# Side-chain swaps in a nanobody against a phage tail assembly protein

The starting design was a 120-residue nanobody that lay across a mostly helical face of its target, a phage tail assembly protein, using all three CDR loops and part of its framework.

Target: MANLSFNFNKIKRTYFNVTLKDGSVLQVKMPTKNTFGKVQALNRLQQDENADVGDVIDTMAGVMADCLSNNLNGIKVNAEQIADDYDIEEMTAFIAEYYEKFVGGIQNNPN

Starting nanobody: EVQLVESGGGLVQAGGSLRLSCAASGFTVSKRVIYWYRQAPGKEREWVAAINGGGNADYADSVKGRFTISRDNSKNTVYLQMNSLKPEDTAVYYCNVLLLPSPDSMDTYWGQGTQVTVSS

The two are predicted to dock like this:
Amino acid sequence: MANLSFNFNKIKRTYFNVTLKDGSVLQVKMPTKNTFGKVQALNRLQQDENADVGDVIDTMAGVMADCLSNNLNGIKVNAEQIADDYDIEEMTAFIAEYYEKFVGGIQNNPN
Amino acid sequence: EVQLVESGGGLVQAGGSLRLSCAASGFTVSKRVIYWYRQAPGKEREWVAAINGGGNADYADSVKGRFTISRDNSKNTVYLQMNSLKPEDTAVYYCNVLLLPSPDSMDTYWGQGTQVTVSS
């Protein structure tokens, strides 16, 4: 009778290396359902005719901070610091890359 | 295919006006926030203005009161009206959108840009 085991602490983890503006590197993990849901909620907010453009931009900072806080380094990233230190182009680029990195490999084609 | 095409740039004297257009295809501008950016020679690209599907707009401090962003949904086009132009407004102007074109893809899309030159 063979003993078989599975150890959650020994799973080889995929992560995304993100270099922050201060030069530090975060090992960002695969999104949780909650983190992924926040990216999708941002997409819906962008389509909402009643949403203030400022609220969309503030939401980007919150989403980016949440994605970055989901890391192997044990680092919490503050949304207000993201909003102060990163411009809109940087936030949109990160959110798009984060989505592509963790979702874009699931497609069955077409490209 | 998602495309953004800027037009309307040119040479203008300080104090003059220009109207830029951002013609979109492959998505509907009324369902997205559309951004204008500019990049002056030797400088980093900077945000200028944005407009949502309902016409709500926001502007960088450097252009408030001089620039107005608007859209024409029947032409799937966003406009940037630039008044009281200054030499400091000289730049290549780009429009941009963040899209989820499929359930599995979220990307930023840029136009090729249109040159605005303001002479003193």

Every structure and binding effect described here was computed, not measured. Numbering runs sequentially along each chain and follows no antibody scheme.

In the binder's CDR3, Leu100 and Met106 gathered around target Tyr99, while CDR2 followed the target from Ala51 to Val53. Binder Tyr35 and Trp47 covered target Ile88, and binder Tyr37, Arg45 and Trp110 surrounded target Glu89, the arginine forming a salt bridge.

## Trial 1: R32P and P103I

Together, R32P and P103I were predicted to weaken binding. Binder Arg32 had hydrogen-bonded to target Asn43, and the backbone of binder Pro103 to target Tyr99. The variant could not be placed reliably. Adding one proline and removing another may have reshaped CDR1 and CDR3, but neither swap could be blamed alone.

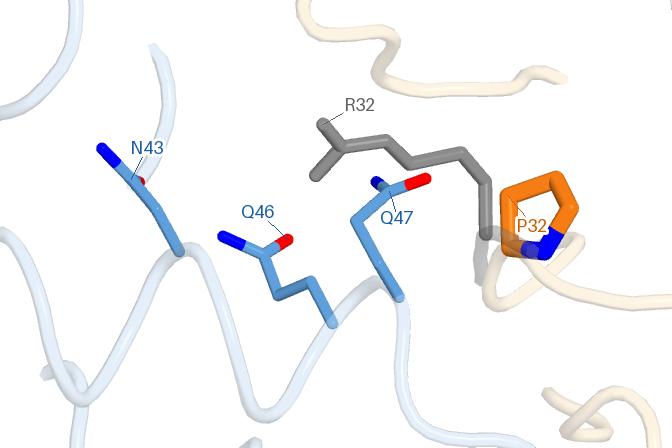
R32P near target Asn43, Gln46 and Gln47, with the old side chain gray, the new one orange and target residues blue. The close-ups each come from a single predicted structure, whose polar contacts are dashed; a bond that most other predictions lack is treated as absent in the text.

## Trial 2: T108L

T108L left computed binding about level. In CDR3, the threonine had rested against target Thr92; leucine kept that contact and also reached target Ala93. The extra nonpolar surface brought no evident benefit, so the starting design stayed.

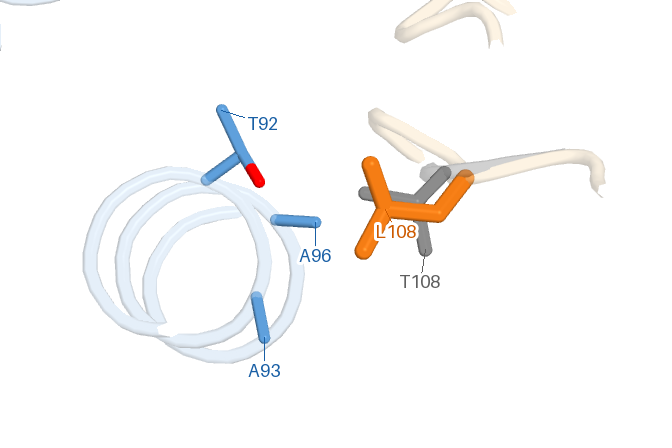
T108L beside target Thr92, Ala93 and Ala96.

## Trial 3: T108E

With T108E, computed binding went down sharply. No trustworthy pose showed what replaced the contact with target Thr92. A negative charge may have been unwelcome so near target Glu89.

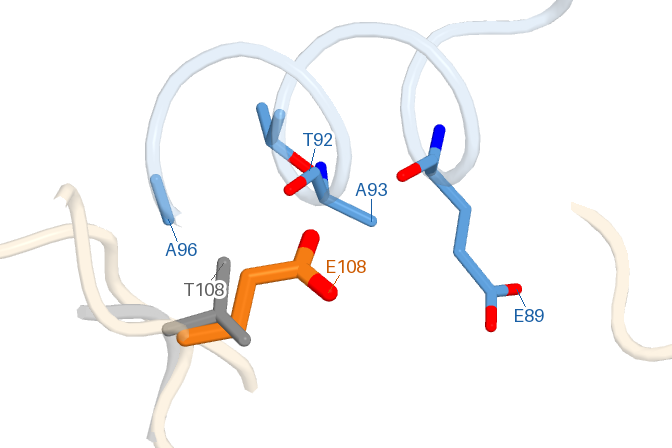
T108E laid onto the earlier design's pose, with target Glu89, Thr92, Ala93 and Ala96.

## Trial 4: L100S

L100S was predicted to weaken binding greatly. The CDR3 leucine had lain against target Asn43 and Tyr99, and without it the binder's position became uncertain. Small, polar serine probably could not cover the same surface.

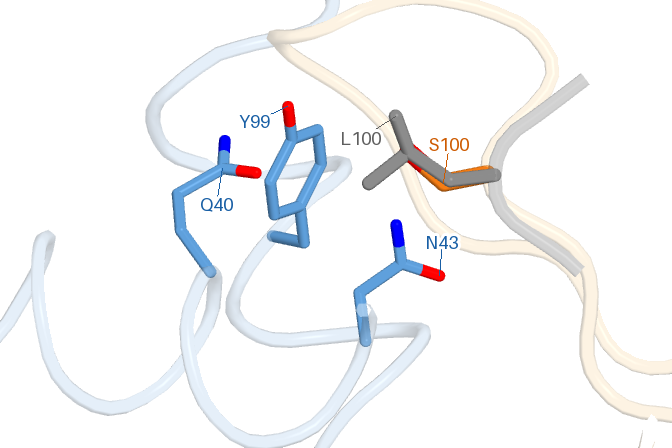
L100S laid onto the earlier design's pose, with target Gln40, Asn43 and Tyr99.

## Trial 5: V33I and L100P

Pairing V33I with L100P sent computed binding far down. Binder Val33, in CDR1, had touched target Val56, but the variant gave no dependable pose to compare. Proline may have distorted CDR3 while removing the leucine's packing, or isoleucine may have crowded its site.

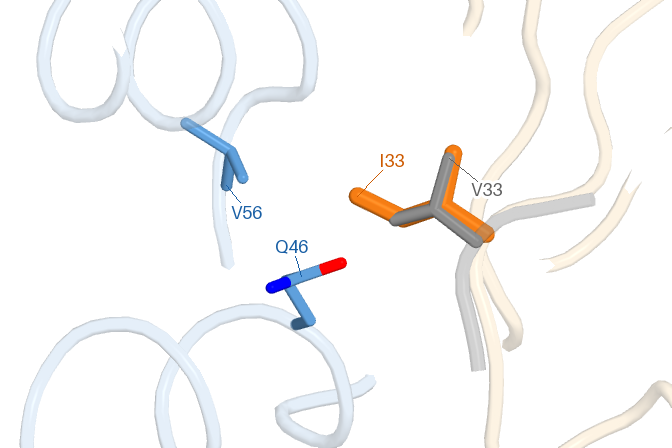
V33I beside target Gln46 and Val56.

## Trial 6: L100F and D107K

L100F with D107K was predicted to strengthen binding greatly. Binder Phe100 kept the leucine's contacts with target Asn43 and Tyr99 and added Val39. Binder Asp107 had sat close to the like charge of target Glu100, whereas lysine made no lasting contact. A broader hydrophobic side chain and relief of repulsion could both have helped.

Elsewhere, binder Arg32 moved its hydrogen bond from target Asn43 to Gln47, and binder Leu98 traded packing against target Thr92 for a backbone hydrogen bond to target Gln46. Both swaps were carried forward in the best design so far.

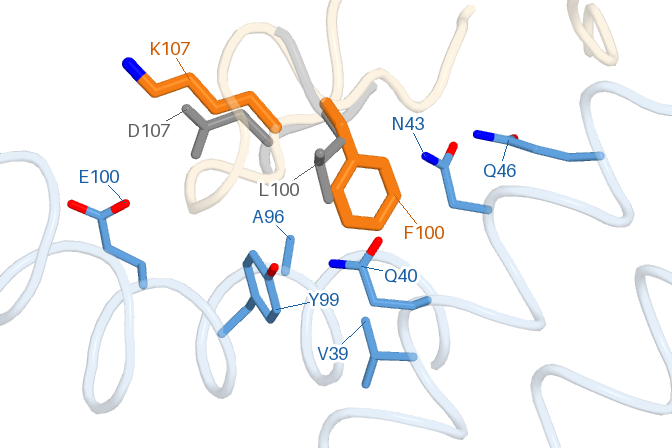
L100F and D107K among target residues including Val39, Asn43, Tyr99 and Glu100.

## Trial 7: T108L

On this new background, T108L drove computed binding steeply down. Threonine had still been touching target Thr92, while the leucine variant had no reliable placement. The contacts did not explain why a previously neutral swap now cost so much; perhaps the altered CDR3 left less room.

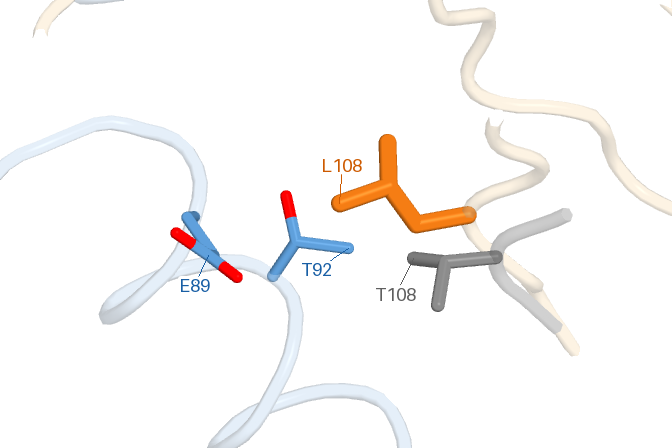
T108L beside target Glu89 and Thr92.

## Trial 8: Y35W and A50Y

Y35W and A50Y together were predicted to weaken binding severely. Binder Tyr35 in CDR1 had leaned on target Ile88, and binder Ala50 in CDR2 had only grazed target Val53. Enlarging both may have overfilled the interface, though no convincing pose emerged to show it.

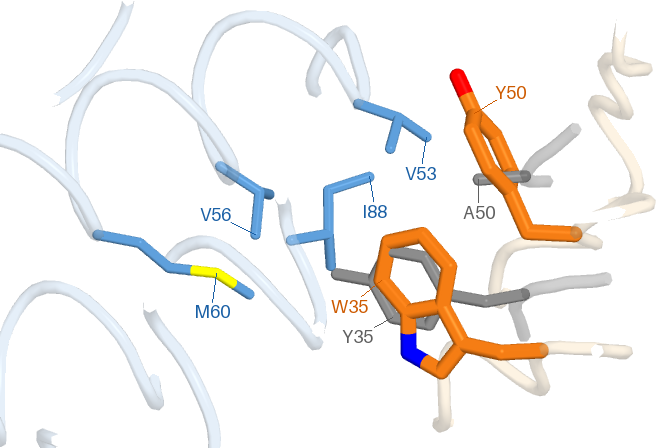
Y35W and A50Y with target Val53, Val56, Met60 and Ile88.

## Trial 9: R32S

Computed binding went up with R32S. The CDR1 arginine had packed against and hydrogen-bonded to target Gln47, whereas serine merely brushed target Gln46. Binder Asp104 also lost touch with target Gln107. Lost contacts did not explain a gain, although holding a long, charged side chain there may have cost more than it returned. Ser32 joined the best design so far.

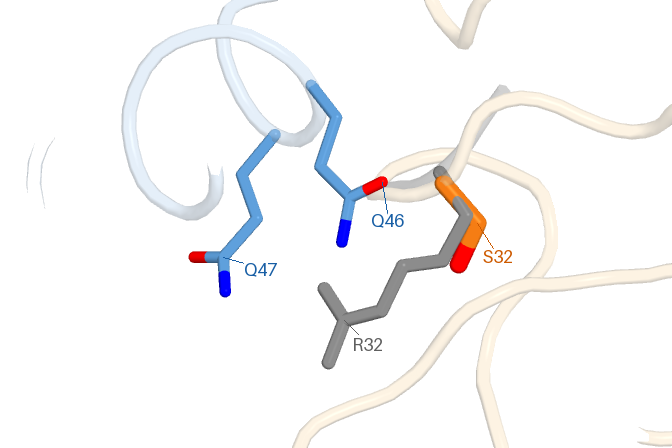
R32S beside target Gln46 and Gln47.

## Trial 10: L98I

L98I was predicted to weaken binding. Isoleucine preserved the backbone hydrogen bond to target Gln46 and added packing against target Thr92. However, binder Ser105 and the backbone of binder Met106 lost the hydrogen bonds they had by then formed with target Glu100. Branching closer to the backbone may have shifted CDR3.

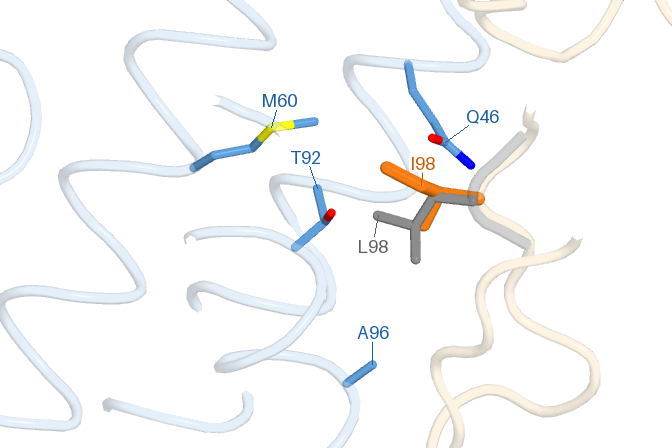
L98I with target Gln46, Met60, Thr92 and Ala96.

## Trial 11: D104Y

D104Y made little difference to computed binding. Like the CDR3 aspartate, tyrosine touched target Val103, and it also reached target Gln107, but the hydrogen bonds to target Glu100 disappeared. New packing may have offset that loss. The swap was not kept.

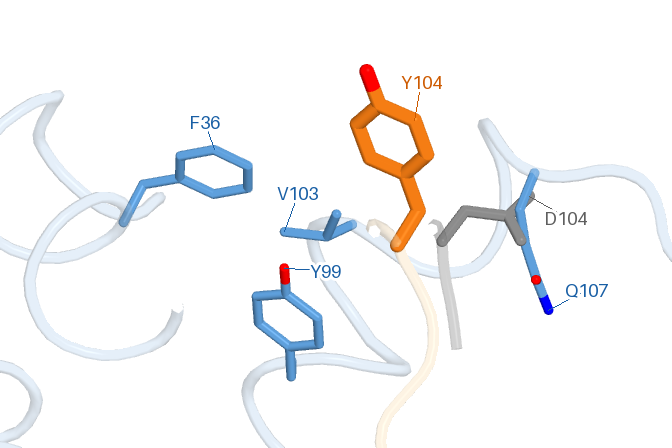
D104Y with target Phe36, Tyr99, Val103 and Gln107.

## Trial 12: K31E and N56M

Computed binding went far down with K31E and N56M. In CDR1, binder residue 31 only skimmed the target before and after. In CDR2, methionine still touched target Asp52 but lacked the asparagine's hydrogen bonds to that residue and to the target Val53 backbone. Binder Phe100 also left target Tyr99, and the bonds to target Glu100 broke. These losses offered a plausible cause, without separating the two swaps.

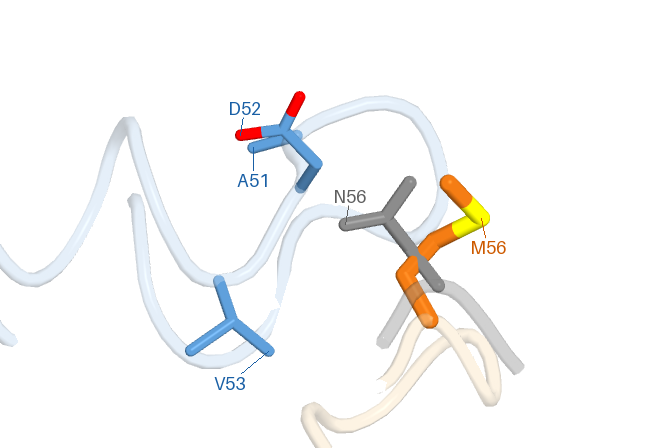
N56M beside target Ala51, Asp52 and Val53.

## Trial 13: S105Y

S105Y was predicted to weaken binding. The CDR3 serine's hydrogen bond to target Glu100 gave way to a ring spread over target Tyr99, Glu100, Val103 and Gly104. Neighboring residues gained packing too, but binder Phe100 and Pro103 both lost their hold on target Tyr99. The wider contact apparently did not repay the interactions it displaced.

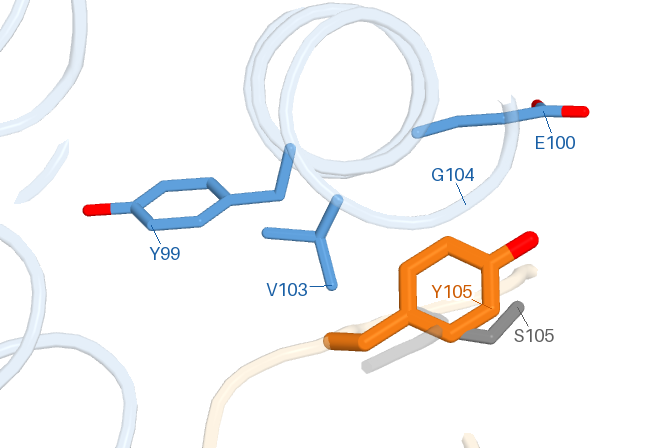
S105Y, with the old binder laid onto the new pose, beside target Tyr99, Glu100, Val103 and Gly104.

## Trial 14: N56S

After N56S, computed binding was essentially unchanged. Serine reproduced the asparagine's hydrogen bonds to target Asp52 and the target Val53 backbone, suggesting that a short polar side chain sufficed. The best design so far retained Asn56.

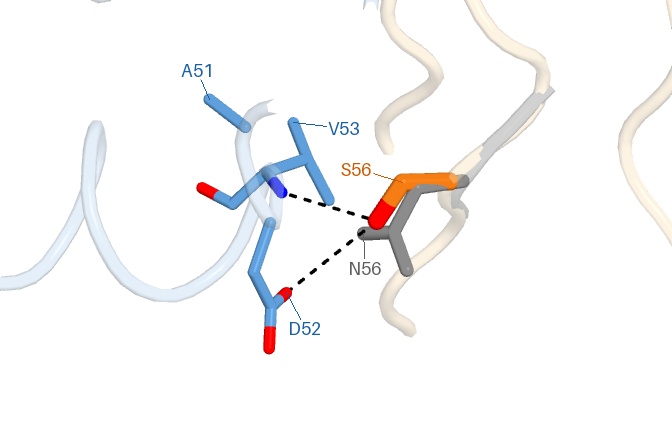
N56S beside target Ala51, Asp52 and Val53.

## Trial 15: N56K

N56K brought computed binding down. Lysine formed a salt bridge with target Asp52 and bonded to the target Asn50 backbone, but gave up the backbone bond to target Val53. Binder Asn52 also left that valine and gained bonds to the backbone of target Asp48 and Glu49. The original fit seemed to matter more than a new charge pair.

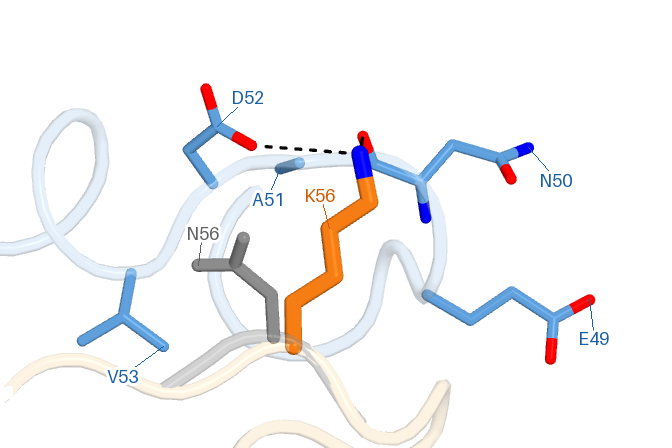
N56K along the target stretch from Glu49 to Val53.

## Trial 16: G54N and N56G

The combination of G54N and N56G was predicted to weaken binding greatly. Binder Gly54 had made only glancing contact with target Glu49, and the variant's pose was unresolved. Glycine at binder position 56 offered no side chain for hydrogen bonding, and moving a glycine may also have strained the CDR2 turn.

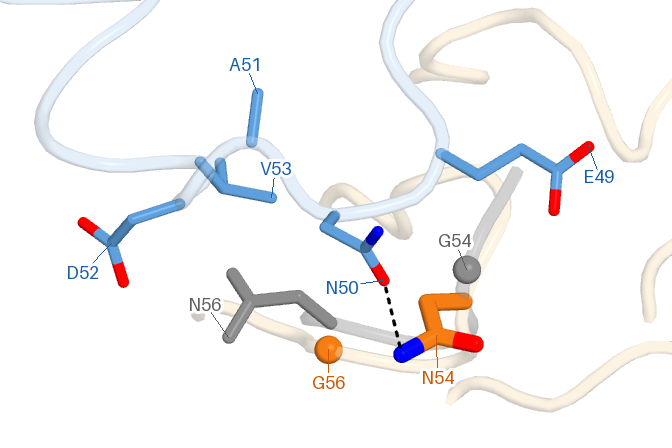
N56G and G54N along target Glu49 to Val53.

## Trial 17: K107D

Computed binding went down when K107D restored the original aspartate. Lysine had lightly touched target Glu100; aspartate just reached target Ala96, and the bonds from binder Ser105 and Met106 to target Glu100 were lost. This reversal showed that Lys107 contributed in its own right, probably by sparing the loop a repulsion.

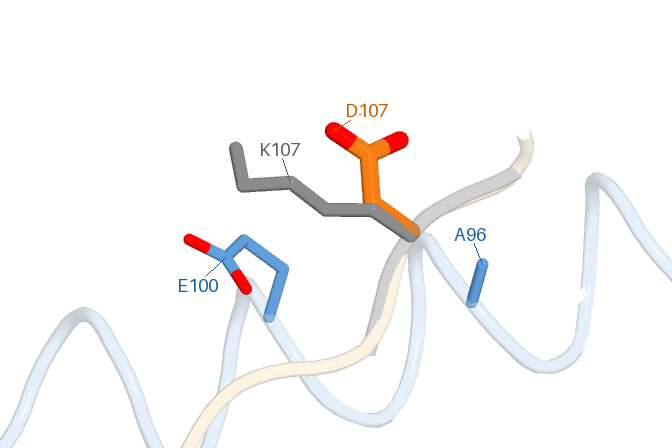
K107D beside target Ala96 and Glu100.

## Trial 18: A50Y and D58M

With A50Y and D58M, computed binding went down heavily. In CDR2, Asp58 had rested against target Val53, with binder Ala50 at the edge of contact. The variant could not be positioned with confidence. Both pairs containing A50Y fared badly, which cast suspicion on its bulk, but it was never tried alone.

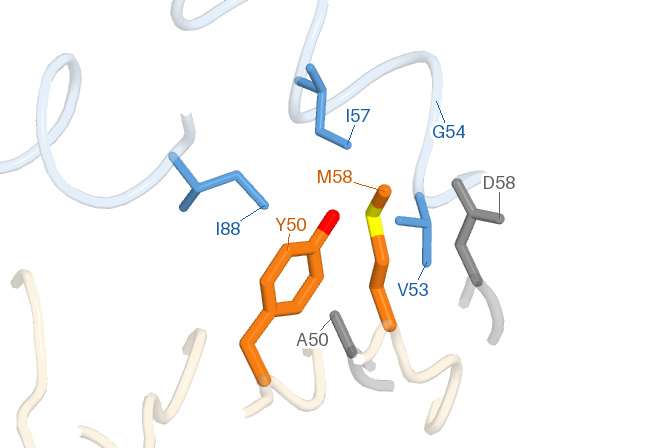
D58M and A50Y with target Val53, Gly54, Ile57 and Ile88.

## The final design: R32S, L100F and D107K

The best design overall came from trial 9 and carried R32S, L100F and D107K. It was predicted to bind far more strongly than the start, with moderate confidence in the modelled interface.

Final nanobody: EVQLVESGGGLVQAGGSLRLSCAASGFTVSKSVIYWYRQAPGKEREWVAAINGGGNADYADSVKGRFTISRDNSKNTVYLQMNSLKPEDTAVYYCNVLLFPSPDSMKTYWGQGTQVTVSS

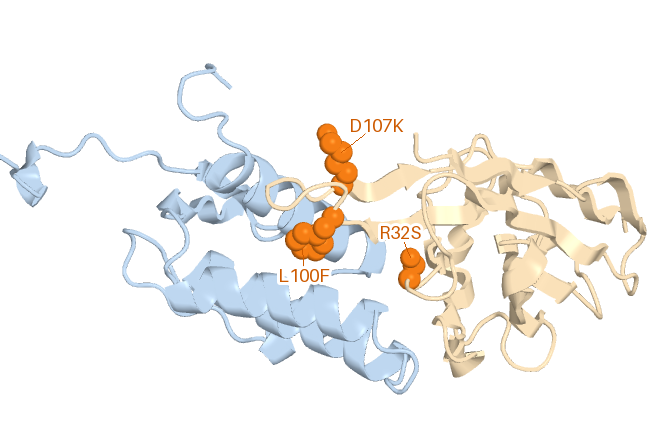
The whole final complex, with the target pale blue, the binder pale orange and the side chains from R32S, L100F and D107K as orange spheres.

## What this target wants from a binder

The predictions favored substantial hydrophobic side chains over target Val39 and Tyr99, supplied by binder Phe100 and Met106. Near target Glu100, they favored a small hydrogen-bonding residue at binder position 105 and lysine over aspartate at 107. Binder position 56 did best with asparagine or serine bonded to target Asp52 and the Val53 backbone. Serine was preferred to arginine at binder position 32, leucine to isoleucine at 98, and threonine was safest at 108.

Binder Tyr35, Tyr37, Arg45, Trp47 and Trp110 still enclosed target Ile88 and Glu89 with aromatic rings and a complementary charge, although none was tested alone.

In the binder, the predictions argued against serine at 100, acids at 107 or 108, tyrosine at 105 and lysine at 56. Paired swaps also cautioned, less directly, against new loop prolines and added bulk at 35 and 50. Extra contacts generally did not improve computed binding when they displaced existing hydrogen bonds to target Val53, Tyr99 or Glu100.